# Side-chain swaps in a minibinder against an RpiR family regulator

The target is an RpiR family transcriptional regulator from Erysipelotrichaceae.

Target sequence: MDFLTRLSLTTSWTDTEKTVVDHILADPESILTTSLKELAKTCFVSTSTIYRLLSKLELEGFSSLQNEISRSLLHRENATSSVDKNYPFSQMQTHYEILSQLKTDYEETLNTQKNLFDLYSLYEAAKAMHNASTIDLYTTAGNLGFFKNFQFQLREIGVNVHMVENDYEQMLMASSSGPDHLAIVLTMEGRGMLLHNLAGALEKSGTPVLLMSSSTYKSEFKNVKAHILIGHDEHHYRKISSFATRLSILYILDVLYAVYFQTDYEENLNKKFLYYHRLNPSIED

Starting binder sequence: MKKMTASQALSSMRFLLEIFIQYADEMKDSSSDSSSDSSSDSSEENKEIMKIVKKEFEELVKEVKKNFPDDEEAQEEAKELVDQMKKNE

In silico complex, binder last:
Amino acid sequence: MDFLTRLSLTTSWTDTEKTVVDHILADPESILTTSLKELAKTCFVSTSTIYRLLSKLELEGFSSLQNEISRSLLHRENATSSVDKNYPFSQMQTHYEILSQLKTDYEETLNTQKNLFDLYSLYEAAKAMHNASTIDLYTTAGNLGFFKNFQFQLREIGVNVHMVENDYEQMLMASSSGPDHLAIVLTMEGRGMLLHNLAGALEKSGTPVLLMSSSTYKSEFKNVKAHILIGHDEHHYRKISSFATRLSILYILDVLYAVYFQTDYEENLNKKFLYYHRLNPSIED
Amino acid sequence: MKKMTASQALSSMRFLLEIFIQYADEMKDSSSDSSSDSSSDSSEENKEIMKIVKKEFEELVKEVKKNFPDDEEAQEEAKELVDQMKKNE
């Protein structure tokens, strides 16, 4: 545990000592370029307050404090992964740096998501999709586009897939579903009442569920045949965009499509070509 | 209730074999690296999953023998998959 983290977890300070500690934690780099007297002046405390602080920290002097802070900052830089997913680019980056940074973000995102996959969960998901007569897709507004593309892909191989966009119609679809349906539910953290209400309706209808969610979502769904985890390093409210989350969702849906396609590869391929020829009767082999 | 084709049954058998091999390999790697780090609840969960996977695989073997006895290609592939499963037990 680095020095700055230990400092933040310690609670045995007097009021004047806490003032100095809070200042150090707020701007630890400023401590590296100041003196003990200047720090005391900045914090409106006596120099003896700083000496007591050093004594409680078992430090020989102000230089020792500066050395511990420097080591802690260096340790934090070296322990950082490559990217802050909430701020994937900055105002002062060159455009080439933006290209490179987003590419690095995508590579890390795909690696993380690949490692989150569990082949047994994928097998159970594919089996549930295969056994269903109808697949019903449930999500919130930001993710509807992914499901619309997924629906299109599955329709190209003859799969019966339903999706509706408003919350009331999703509740109607859930309430009218049954054991021969599969509900595929996509949510990150399950915010709002829609997911709570859907879980109740799908339980009453006896509808099996394929859940796609972050690891932090505490699921209320009961008849879950498979749970596919979505990589999640981004804050919902404090981010420029959901670049990593969007890529993870796309990757998962493409994997589900490919694994499902493979369960009956020749038939699915034949259906796709047959439907294409029906749409384009002038095309010959 | 959907009836499985021979192709669908064999595809499921290949998938289940892949899962079994992956879990078996992960358990070998864990025990060869450090015994103190690898003796957790996750090791017992993996053994339970491998047991379920093997049971489902064996049920599909019976399905292929029962429902497609005259499909020589399906029987040959099913036999090869059974042999591979046994090698990884």

All structures here are computer models, and every effect on binding is predicted from them rather than measured.

Mutant 1. Binder Q8 touches target H130 and hydrogen-bonds to D264, while binder S11 meets target T263 and bonds to the Q262 backbone. Consider Q8D with S11A, which is predicted to worsen binding greatly. No reliable pose emerges. Aspartate probably repels D264, and alanine lacks serine's bonding hydroxyl, so either could be responsible.

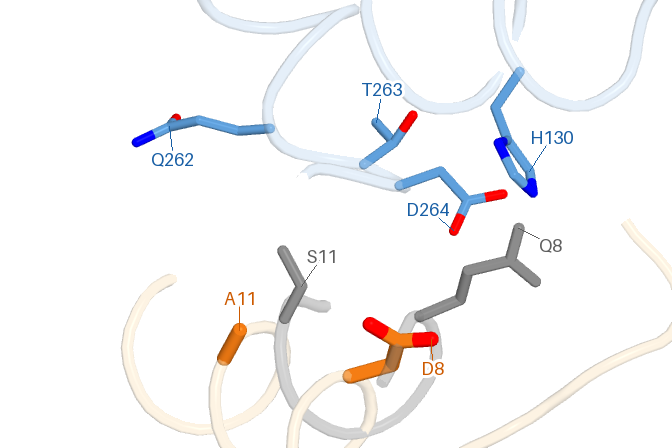
Q8D and S11A beside target H130, Q262, T263 and D264, with old side chains gray, new ones orange and target residues blue. Dashes in these pictures mark polar contacts in a single prediction; the text goes by what most predictions agree on, which may be fewer bonds.

Mutant 2. I19H and E56N replace an isoleucine lying against target L119, Y120 and Y123, and a glutamate that hydrogen-bonds to target Y123 and forms a salt bridge with K127. The mutant shows sharply reduced predicted binding. Its placement is uncertain, but a polar ring plausibly suits the greasy patch poorly, and neutral asparagine cannot keep the salt bridge.

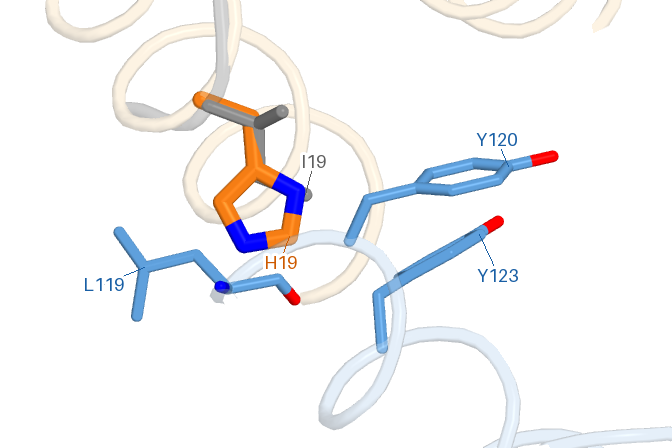
I19H, laid onto the parent pose, with target L119, Y120 and Y123.

Mutant 3. E18L and I19Y alter neighbors on the binder's first helix that both contact target L119. Predicted affinity is far lower than for the parent sequence, still the starting design. The model finds no convincing arrangement. Tyrosine may be too bulky for isoleucine's place, though E18L could also contribute.

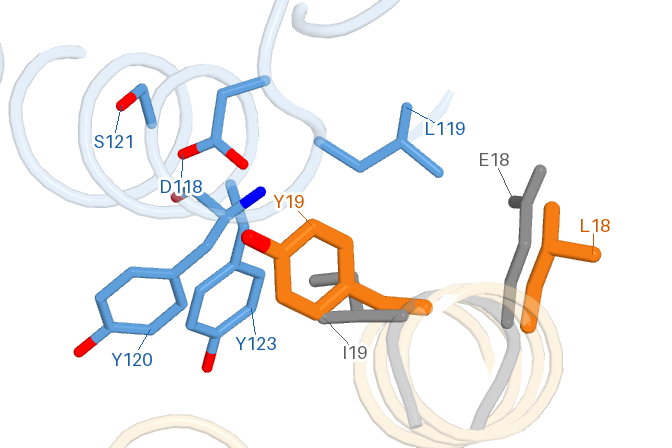
I19Y and E18L, laid onto the parent pose, with target D118, L119, Y120, S121 and Y123.

Mutant 4. Q8R and E56S change the binder's hydrogen-bond partners for target D264 and Y123. As for this pair, the binder ends up binding much worse in the prediction, without a dependable pose. Arginine might seem a good match for acidic D264, but either it fits badly or any benefit is probably outweighed by losing E56's attraction to target K127.

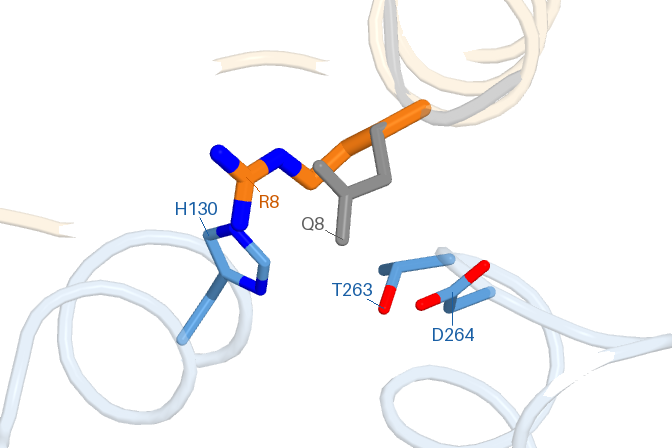
Q8R, laid onto the parent pose, with target H130, T263 and D264.

Mutant 5. E58D, in the second helix, and E89M, at the binder's tail, replace residues with no consistent target contact. For this binder, the swaps are predicted to be roughly binding-neutral. The new residues also stay off the interface, which likely explains the tolerance. Neither is kept.

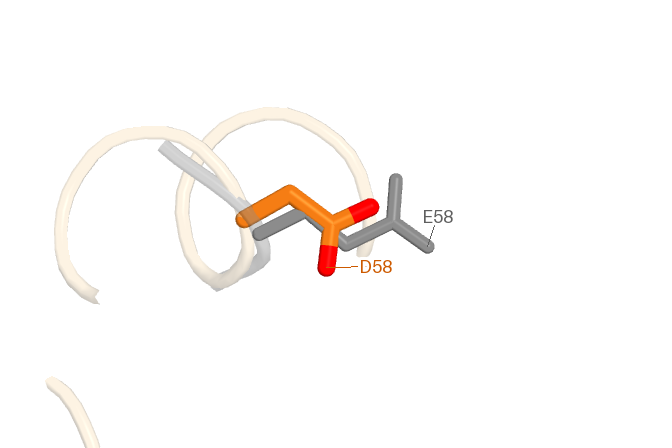
E58D, with no target residue close enough to draw.

Mutant 6. F15L replaces a ring nestled among target L119, L122, Y123 and V259, and E56M replaces the partner of target Y123 and K127. With both, the modelled association seems to deteriorate. Each new side chain touches only Y123, and the binder shifts, gaining contacts around target D118 to Y120 while losing some at H130, Q262 and D264. Leucine probably underfills the ring's space, and methionine offers K127 no charge.

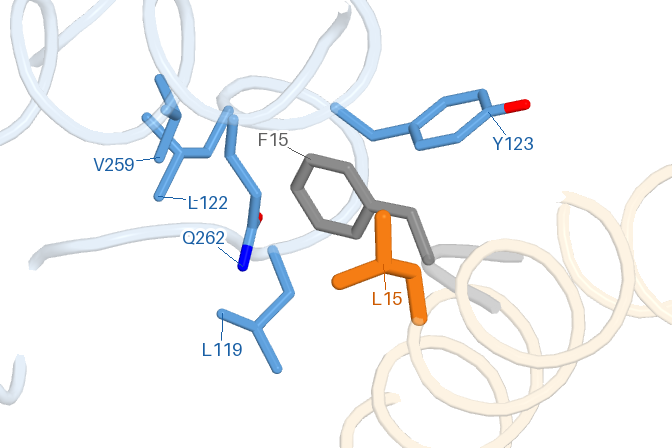
F15L with target L119, L122, Y123, V259 and Q262.

Mutant 7. Binder K2 hydrogen-bonds to the backbone of target H130, and I19 rests on target L119, Y120 and Y123. Consider K2G with I19L, which is expected to weaken binding severely. No trustworthy pose is found. Glycine may loosen the binder's opening loop, or leucine's different branching may spoil the fit. All three mutants altering I19 fare badly, though each carries a second swap.

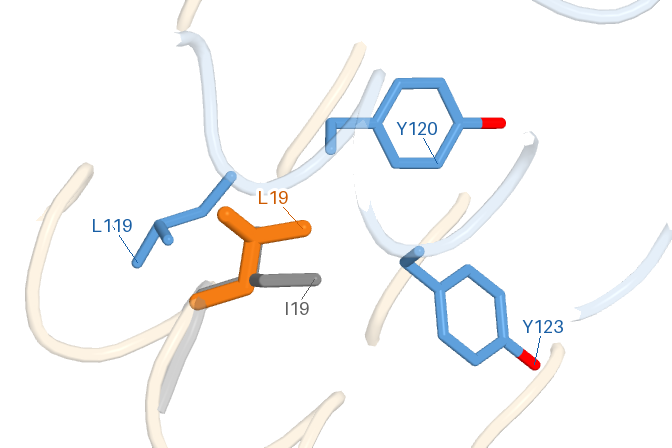
I19L, laid onto the parent pose, with target L119, Y120 and Y123.

Mutant 8. S7K and S12F replace first-helix serines that only graze the target, S7 at T263 and D264, and S12 at Y123. The mutant shows greatly improved predicted binding and becomes the parent sequence. K7 forms a salt bridge with target E266, and F12 contacts target Y123, A126, K127, H130 and T263. The binder's opening loop also gains contacts with K127 and H130, although Q8 leaves H130. The ring likely fills space that serine left empty, but the swaps are not tested separately.

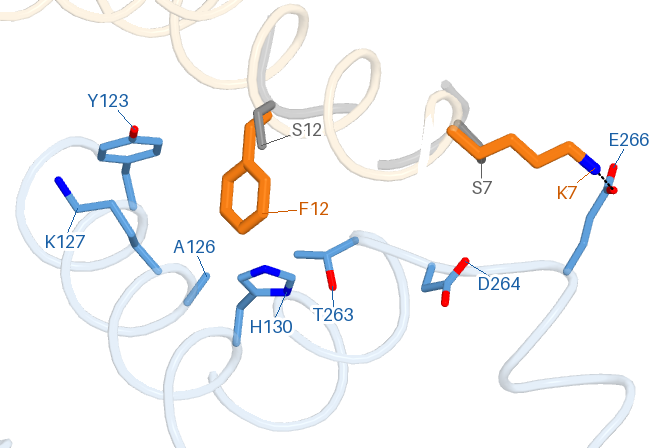
S12F and S7K with target Y123, A126, K127, H130, T263, D264 and E266.

Mutant 9. M4S and T5R fall in the opening loop, where M4 leans on target H130 and T5 brushes target D264. Computed affinity is far lower than for the parent sequence. S4 hydrogen-bonds to D264, while R5 finds no lasting partner. Binder Q8 regains H130, but M1 and K2 lose contacts with target K127 and H130, suggesting that methionine at position 4 helps seat the loop.

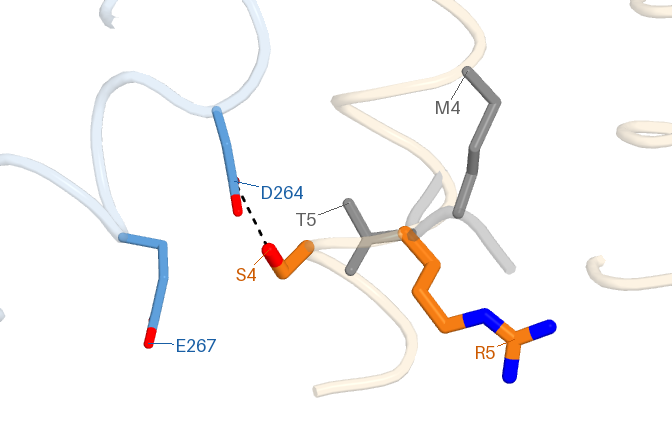
M4S and T5R with target D264 and E267, the old binder laid onto the new pose.

Mutant 10. K3P changes a loop residue that skims target H130, and Y23R changes a first-helix residue hydrogen-bonded to target D118. As for these swaps, the binder ends up binding better in the model, and both join the parent sequence. R23 makes a salt bridge with D118, while P3 still only skims H130. Charge pairing is the likelier cause, although proline may help by stiffening the loop.

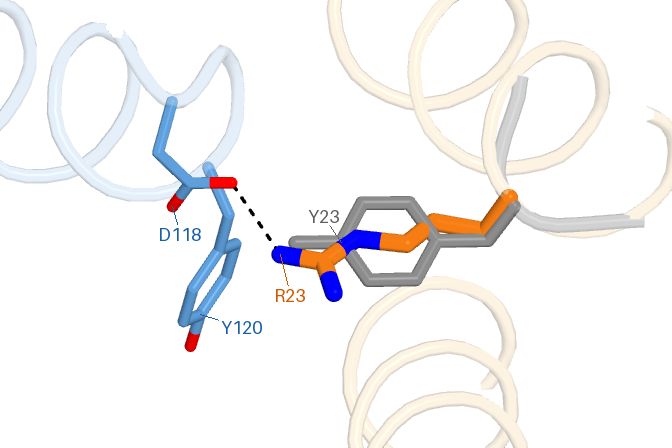
Y23R with target D118 and Y120.

Mutant 11. M4S and F15M replace the methionine on target H130 and the ring now contacting target L122, Y123 and V259. For this binder, the pair is predicted to hinder binding badly. S4 has no stable contact, M15 retains only Y123, and binder K2 loses contacts with target H130 and N131. The loop again loosens with M4S, and flexible methionine probably fills the ring's space poorly.

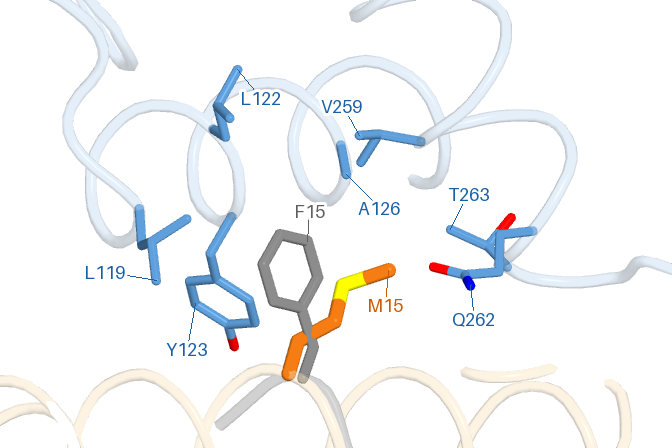
F15M with target L119, L122, Y123, A126, V259, Q262 and T263.

Mutant 12. F15Y adds a hydroxyl to that same ring, and Q22N shortens a side chain touching target L119. With these swaps, the predicted association seems to weaken. N22 keeps its contact. Y15 hydrogen-bonds to target Q262 and the V259 backbone, and touches Y123 and T263, but leaves L122. The new bonds may not repay the lost hydrophobic contact, though Q22N could share the cost.

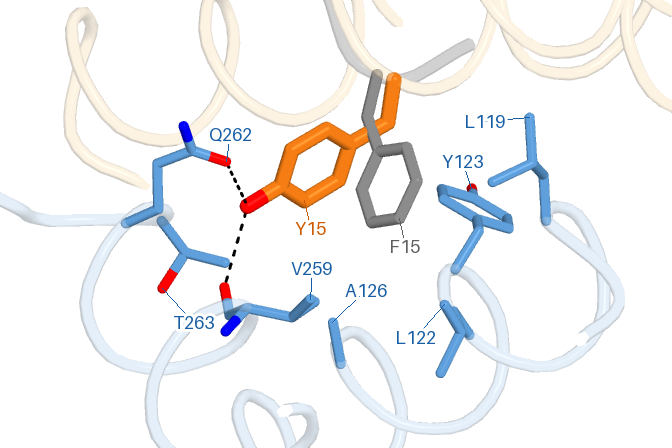
F15Y with target L119, L122, Y123, A126, V259, Q262 and T263.

Mutant 13. Binder F15 sits against target L122, Y123 and V259, while E56 now hydrogen-bonds to target Y120 and Y123 and pairs with K127. Consider F15Y with E56K, which is predicted to worsen binding greatly. Y15 behaves as in mutant 12, but K56 merely touches Y123. The steeper decline points to the charge reversal, which removes the polar bonds and puts a positive group near K127.

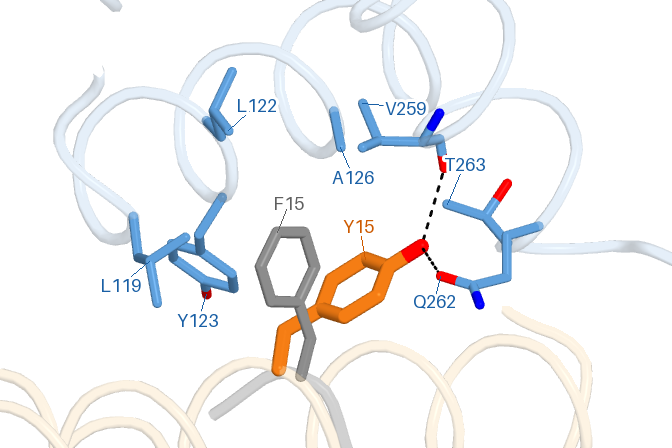
F15Y beside target L119, L122, Y123, A126, V259, Q262 and T263.

Mutant 14. F12M replaces the ring reaching from target Y123 to H130 and T263, and E56F replaces the glutamate bonded to target Y120, Y123 and K127. The mutant shows reduced computed binding. M12 keeps most of the ring's contacts but misses H130, and F56 touches only Y120. Hydrophobic bulk at position 56 appears a poor substitute for polar bonds, though either swap may matter.

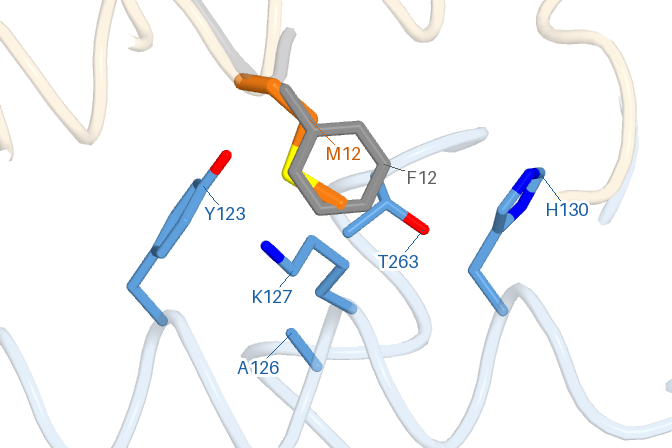
F12M with target Y123, A126, K127, H130 and T263.

Mutant 15. K7N replaces the salt-bridge partner of target E266, and I49M replaces a second-helix residue resting on target Y120. Predicted affinity is similar to that of the parent sequence, which is retained. M49 still meets Y120, while N7 loses the bridge and only grazes target T263 and D264. Unless M49 compensates, the bridge contributes little, suggesting that F12 supplies most of mutant 8's gain.

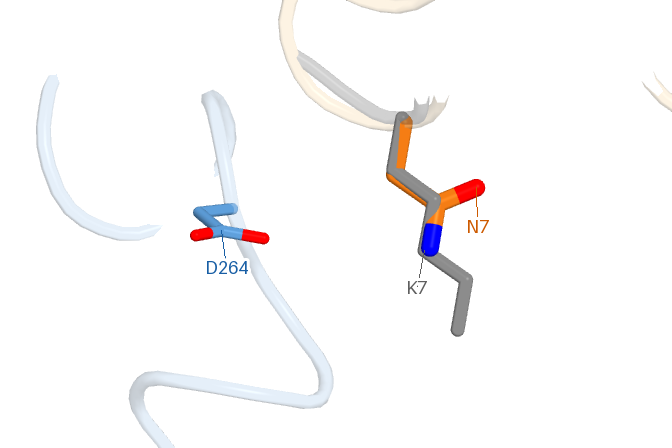
K7N with target D264, the old binder laid onto the new pose.

Mutant 16. E56D and E59D shorten two second-helix glutamates, the first bonded to target Y120, Y123 and K127, the second without a regular partner. As for this pair, the binder is predicted to bind about as well as before, and neither swap is kept. D56 loses the Y120 bond but preserves the Y123 bond and K127 bridge, while D59 remains unengaged. Charge seems to matter more than length at position 56.

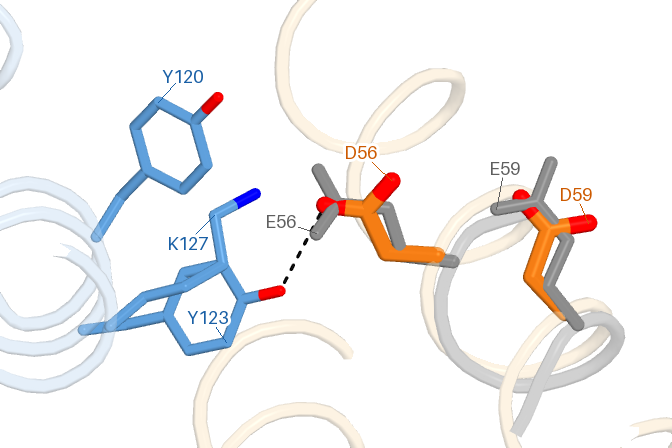
E56D and E59D with target Y120, Y123 and K127.

The best design is mutant 10, carrying K3P, S7K, S12F and Y23R. It has a confidently modelled interface and far better predicted binding than the start.

Final binder sequence: MKPMTAKQALSFMRFLLEIFIQRADEMKDSSSDSSSDSSSDSSEENKEIMKIVKKEFEELVKEVKKNFPDDEEAQEEAKELVDQMKKNE

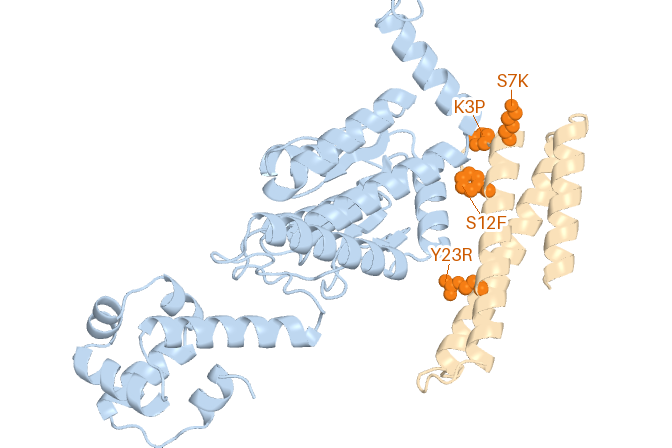
The final complex, with the target pale blue, the binder pale orange and side chains that differ from the start as orange spheres.

The predictions favor a hydrophobic core on the binder's first helix: phenylalanine at 12 between target Y123, H130 and T263, phenylalanine at 15 against target L122, Y123 and V259, and isoleucine at 19 on target L119, Y120 and Y123. Around that core, they favor an acid at binder position 56 for target K127 and Y123, arginine at 23 for target D118, and methionine at 4 with lysine at 2 near target H130. Binder Q8 and S11 supply hydrogen bonds to target D264 and Q262, while positions 7 and 49 appear more forgiving.

Because every mutant carries two swaps, these preferences are inferences. The predictions argue against serine at binder position 4, either charge at 8, leucine, methionine or tyrosine at 15, reshaping I19, and removing or reversing the negative charge at 56.